The binder covered a mixed surface of helix, strand and loop on its target, an NYN domain-containing protein. Charged side chains and a tyrosine lined the helical part, beside largely polar strands and loops bearing several nonpolar residues.

Target sequence: MYVTTKPTIYLIDGLNLVRSFLYEFARTEEEVTADFLDFLSEISQDEHYAMHQYEVIFDGSFRPVGPLYRGGVHISFSEEDSADQIIYERAAYLSQSGSRVIAVTDDRQLQQALKELGVKTFFCRKFYNSLKTFEK

The starting design was a helical minibinder of 77 residues, which met the target mainly through its second and third helices.

Starting sequence: QESLEEIAESFSDSKYKFLLFAIISLYKDIKNLRSYASKLKKSSSDEEEKKIIRIIRQIIYFIYYQTDKIHYLKEKL

Computed backbone of the complex, before any changes:
């Protein structure tokens, strides 16, 4: 799949994405998280993807998931807020300011709220599959 | 006549292109911060103030994010 050259900011529900793969891989949440973040970090440094920003938001308090800042990948925690609330607020700001933004979530209620803002959403598997076309 | 985005797209070297896009994004965030500060001054209720403050928190987050991205891309030159 061809990735657009327009800079895109992906707002990713980290737990939602990681948990969508736990059954398939028969691995712990920590292992899947580490593998995904390593994969995304590699992708974000490739010239075909380097224009993009990948914001991974994890629900809850800080916990070790590896480096929090590397290239085009940033990891944050929602702390006292839900990850959904943070994603919605960031999407609203980015969209209003003219940025190309895509939210990555399987939460149907969040998807509907984002659609009302005019913000495109991907299901977590669709997003992941789009990145795997980079794999060699 | 020519937007900053159009100028950035004209660079063939992707390092300069991405750096310029990050700088443009930072500029937009700073402009938006000023705009929302003005809206906060004009707000008519505590509820409206709280909503504006939450938006300002996100703008500040993205200012830091773009600054980090600029430093990262600068080191690749």

All structures and outcomes were computed predictions, and none was confirmed by experiment. Each trial altered the baseline, meaning the best design up to that point, and was compared with it. Residues belong to the binder unless identified as the target's.

## Trial 1: Y61Q

Y61Q was predicted to come out behind the baseline. On helix 3, Y61 had hydrogen-bonded to target E55 and lain against target E55 and R90. With glutamine, the binder could not be placed reliably, so its new contacts were unknown. Glutamine can form hydrogen bonds but lacks the reach and flat face of tyrosine, which this site may have required.

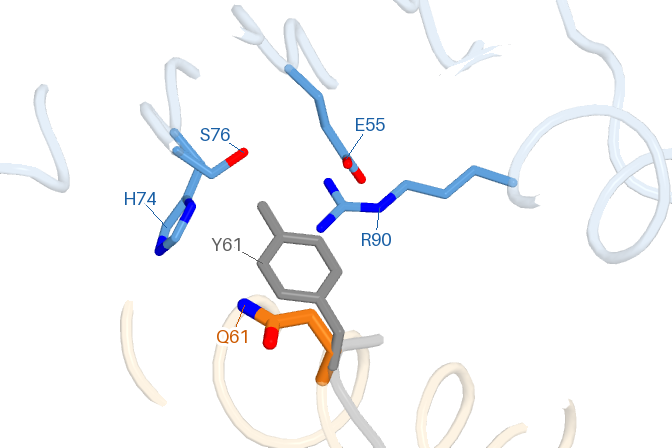
Y61Q near target E55, H74, S76 and R90, with the old side chain in gray, the new one in orange and target residues in blue. The close-ups each come from a single predicted structure, whose polar contacts are dashed; the text counts only contacts that most of the models share.

## Trial 2: R54S

In the calculations, R54S appeared to compromise binding. R54, on helix 3, had formed salt bridges with target D81 and E89, and the serine variant yielded no dependable model of the complex. A short, neutral side chain presumably could not replace a long cation between two carboxylates. Arginine was retained.

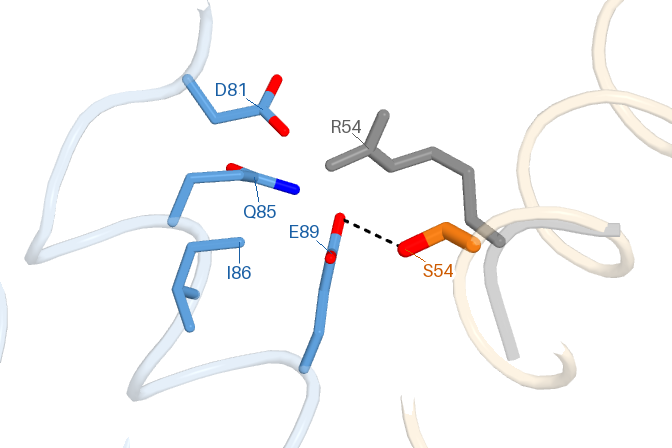
R54S with target D81, Q85, I86 and E89.

## Trial 3: Y72W

Here Y72W kept predicted binding about steady. Near the end of helix 3, tyrosine had rested against target G71, while tryptophan also reached target Q45 and Y69. The wider footprint brought no evident advantage, and the substitution was not adopted.

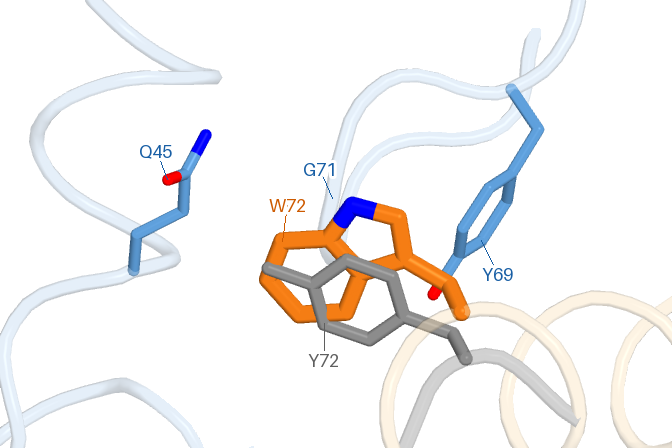
Y72W with target Q45, Y69 and G71.

## Trial 4: R57M

The modelled result for R57M was essentially unaltered binding. R57, on helix 3, had only grazed target D81, and methionine made no consistent contact. Unlike R54, this arginine seemed to contribute little through its charge. The baseline stayed as it was.

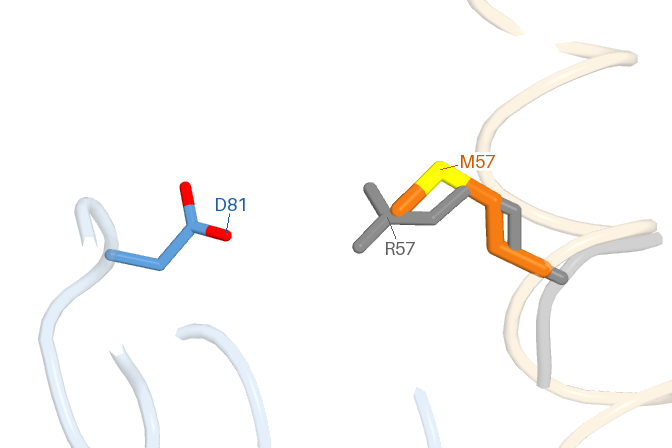
R57M with target D81.

## Trial 5: E9D, F18W and Y61R

With E9D, F18W and Y61R made together, binding was expected to be compromised. E9 on helix 1 had brushed target T5, F18 on helix 2 had covered target A50 and M51, and Y61 had engaged target E55 and R90. The variant had no reliable bound arrangement and was dropped. Losing the ring at position 61 was a plausible cause, as in trial 1, and arginine also risked repulsion from target R90, but the three effects could not be separated.

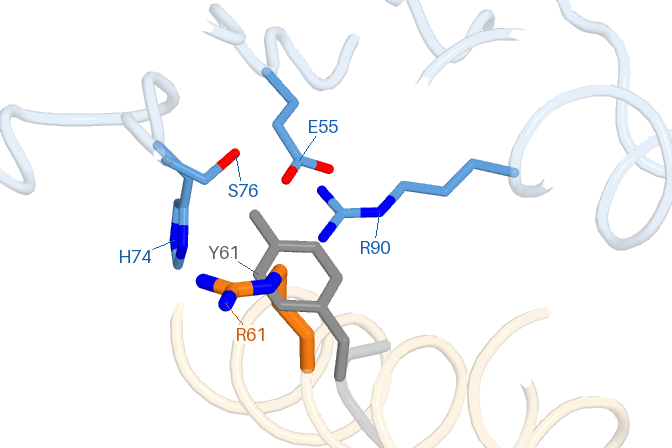
Y61R with target E55, H74, S76 and R90.

## Trial 6: D29H

Under D29H, predicted binding was better, and this design became the baseline. Aspartate on helix 2 had hydrogen-bonded to target Y93 and packed against it. Histidine did both as well, so the contacts alone did not explain the gain. Its ring may have fitted the tyrosine better, and a largely neutral side chain generally costs less to withdraw from water than a carboxylate.

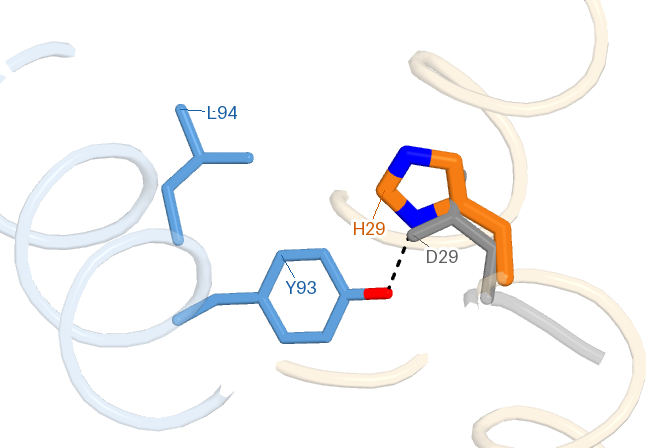
D29H with target Y93 and L94.

## Trial 7: Q58L

Q58L fell behind the baseline in the prediction and was discarded. Q58, on helix 3, had lain across target E89 and R90 and hydrogen-bonded to the latter. Leucine contacted target R90 and Y93 without that bond. Elsewhere, Y36 lost its hydrogen bond to target Q96, and R54 and Y61 lost packing against target E89 and S76, respectively, although F21 gained contact with target P7. This charged stretch of the target helix apparently suited an amide better than a hydrocarbon.

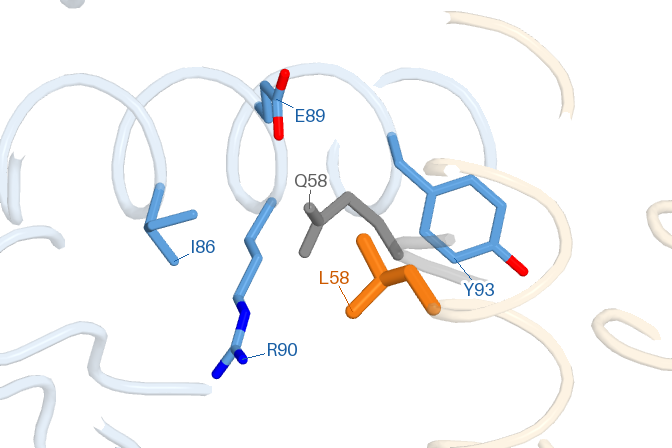
Q58L with target I86, E89, R90 and Y93.

## Trial 8: F21W, D68N and K69H

F21W, D68N and K69H together appeared to boost computed binding, and all three were carried forward. F21, on helix 2, had no persistent contact in the baseline, whereas the larger tryptophan lay against target K6 and P7. On helix 3, D68 had only skimmed target Y69 and H74, while asparagine settled against target Y69. Histidine at position 69 preserved the packing that lysine had made with target Q53 and added a hydrogen bond to it. Any of these closer contacts could have helped, but no substitution was tested alone.

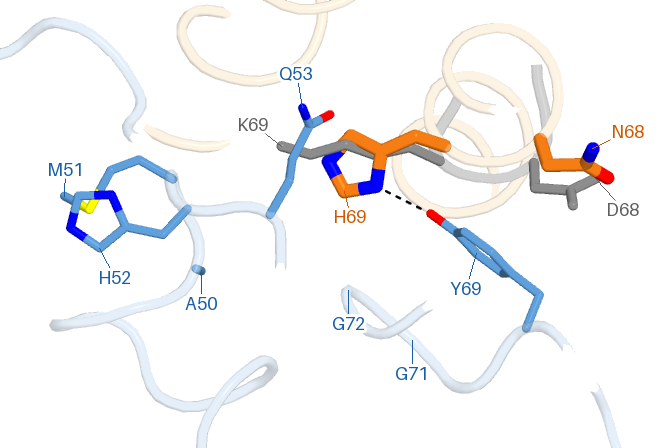
K69H and D68N with target residues including M51, Q53, Y69 and G71.

## Trial 9: I55V

Here I55V held modelled binding roughly steady and was not kept. Both isoleucine and the smaller valine made only marginal contact with target Y93 from helix 3. R57 gained a salt bridge to target D81 and Y65 gained packing against target E55, without a clear net benefit.

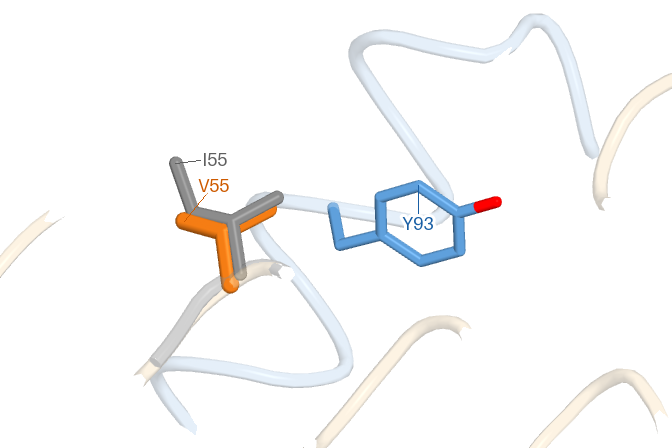
I55V with target Y93.

## Trial 10: Y65F

The prediction for Y65F was improved binding, making this variant the baseline. Y65, on helix 3, had sat against target Q53 and H74 and hydrogen-bonded to the backbone of target Y54. Phenylalanine kept the packing and gave up the bond. Q58 gained contact with target Y93, while Y61 lost contact with target S76 and H69 lost its hydrogen bond to target Q53.

These changes offered no direct explanation. One possibility was that the ring supplied the useful interaction, while the hydroxyl's bond did not repay the cost of removing it from water.

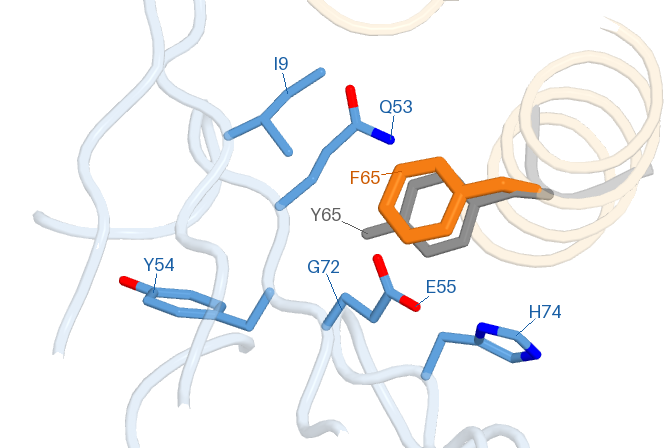
Y65F with target I9, Q53, Y54, E55, G72 and H74.

## Trial 11: R54L

R54L was expected to weaken binding and was set aside. The arginine's salt bridges to target D81 and E89 disappeared, and leucine scarcely reached target E89. Since both a small polar residue and a larger nonpolar one had fared worse here, the site probably depended on the charge and length of arginine.

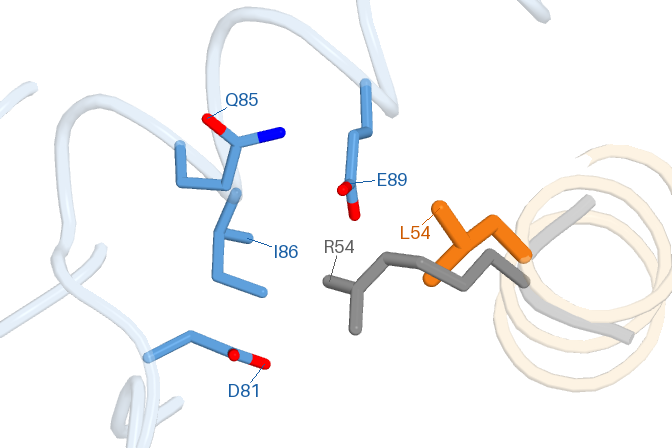
R54L with target D81, Q85, I86 and E89.

## Trial 12: F65L, N68T and Y72H

Under F65L, N68T and Y72H, predicted binding was far worse, and the baseline was retained. Leucine kept the contact that F65 had made with target H74 but exchanged target Q53 for target Y69. Threonine preserved the packing of N68 against target Y69 and added a hydrogen bond. Y72 had rested on target G71 and G72, whereas histidine contacted target Q45 and G71 and bonded to the backbone of target S44.

Elsewhere, F18 traded target A50 for target P7, and H69 bonded to the backbone of target M51. Q58 exchanged its hydrogen bonds with target E89 and R90 for one to the backbone of target R90. Such scattered changes suggested that the binder had shifted into a poorer fit despite the new bonds. Loss of the F65 ring may have contributed, although its effect was not isolated.

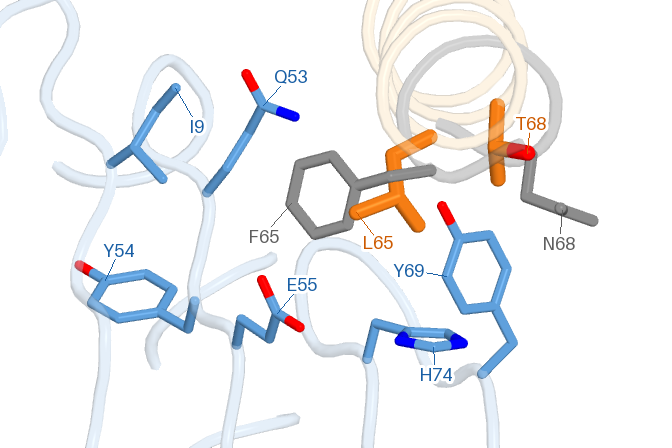
F65L and N68T with target I9, Q53, Y54, E55, Y69 and H74.

## Trial 13: F18Y, Y36H and Y64V

F18Y, Y36H and Y64V were predicted to come out about level with the baseline and were not adopted. Tyrosine at position 18 covered target A50 and M51 as phenylalanine had. On helix 2, the faint contact between Y36 and target Q96 lapsed with histidine. On helix 3, Y64 had packed against and hydrogen-bonded to target Y69, which valine only brushed. These positions seemed tolerant, although opposing effects could have cancelled.

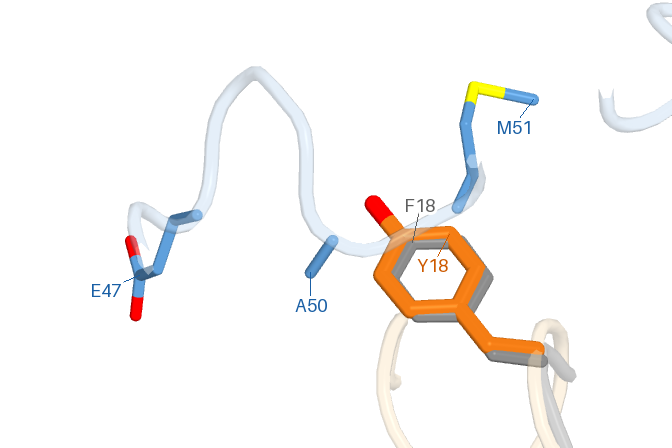
F18Y with target E47, A50 and M51.

## Trial 14: K76R

In the calculations, K76R appeared to be neutral. Lysine at the end of helix 3 had hardly met target Q45, while arginine lay against it and hydrogen-bonded to its backbone. As in trial 3, extra contact at this edge seemed to matter little, perhaps because it stayed exposed to water. Lysine remained in the baseline.

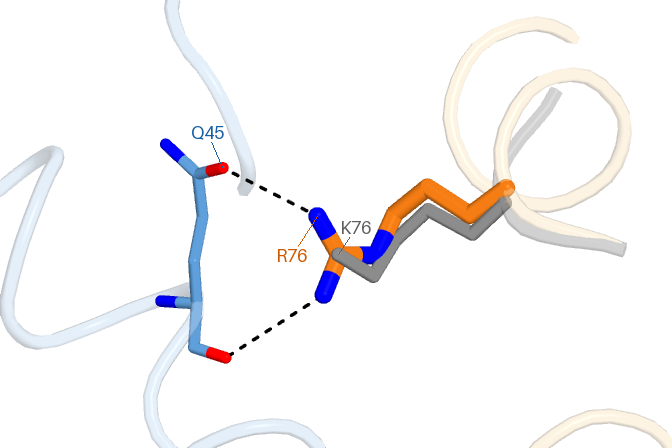
K76R with target Q45.

## Trial 15: W21F, F62A and H69K

Here W21F, F62A and H69K lowered predicted binding and were not kept. Restoring phenylalanine at position 21 removed the contacts with target K6 and P7. F62, on helix 3, had nestled against target R90, Y93 and L94, whereas alanine only grazed the last two. Lysine at position 69 still contacted target Q53, as histidine had, and Q58 lost its hydrogen bond to target E89. Reduced aromatic packing was a reasonable explanation, but the loss could not be assigned to one position.

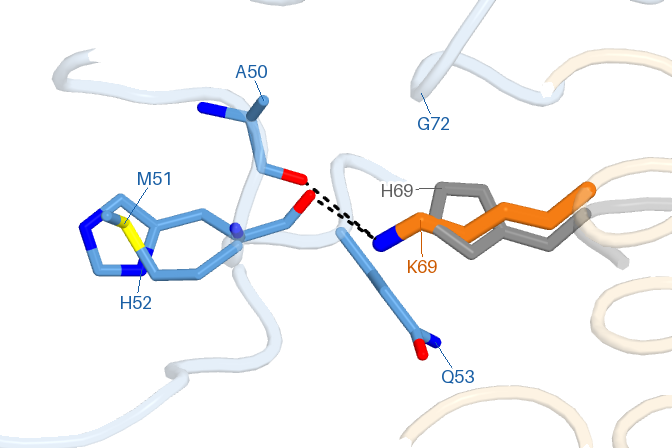
H69K with target A50, M51, H52, Q53 and G72.

## Trial 16: E5R

The computed result for E5R was largely unaltered binding, so the baseline stood. Neither glutamate nor arginine at this helix 1 position made lasting contact with the target, which probably explained the tolerance of a charge reversal. W21 lost its contact with target K6 at no apparent cost.

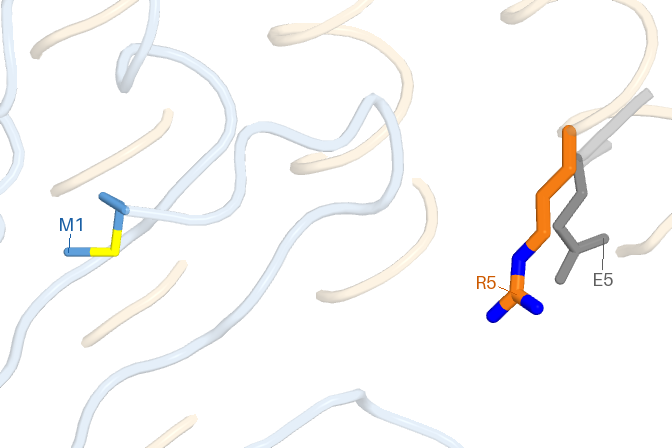
E5R with target M1.

## The resulting design

The best design was the one produced in trial 10, carrying F21W, D29H, Y65F, D68N and K69H. Its predicted binding was far better than that of the starting design, and its interface was modelled with confidence.

Final sequence: QESLEEIAESFSDSKYKFLLWAIISLYKHIKNLRSYASKLKKSSSDEEEKKIIRIIRQIIYFIYFQTNHIHYLKEKL

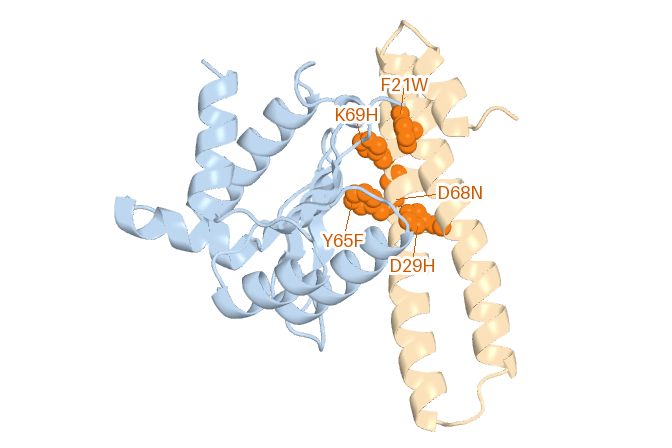
The whole final complex, with the target in pale blue, the binder in pale orange and side chains that differ from the start as orange spheres.

## What the predictions favored

Along the target helix and the adjoining loop, the predictions favored arginine at position 54 to pair with target D81 and E89, and glutamine at 58 to hydrogen-bond with target E89 and R90. Target Y93 was a hub for H29, N32, Q58, I59 and F62, with histidine preferred to aspartate at 29. Over the strands, the favored residues were aromatic: tyrosine at 61, bonding to target E55, and phenylalanine at 65, against target Q53 and H74. W21, N68 and H69 were supported as a group, and the case for F62 rested on its contacts and one combined trial.

The changes to avoid were removing the charge at 54, making 58 nonpolar and replacing the ring at 61. Combined trials also cautioned, less conclusively, against losing the rings at 62 and 65. Added contact with target Q45 brought no predicted gain, and additional hydrogen bonds were an unreliable guide. The predictions instead favored a binder that combined aromatic packing across the site with charged and polar partners for target D81, E89 and R90.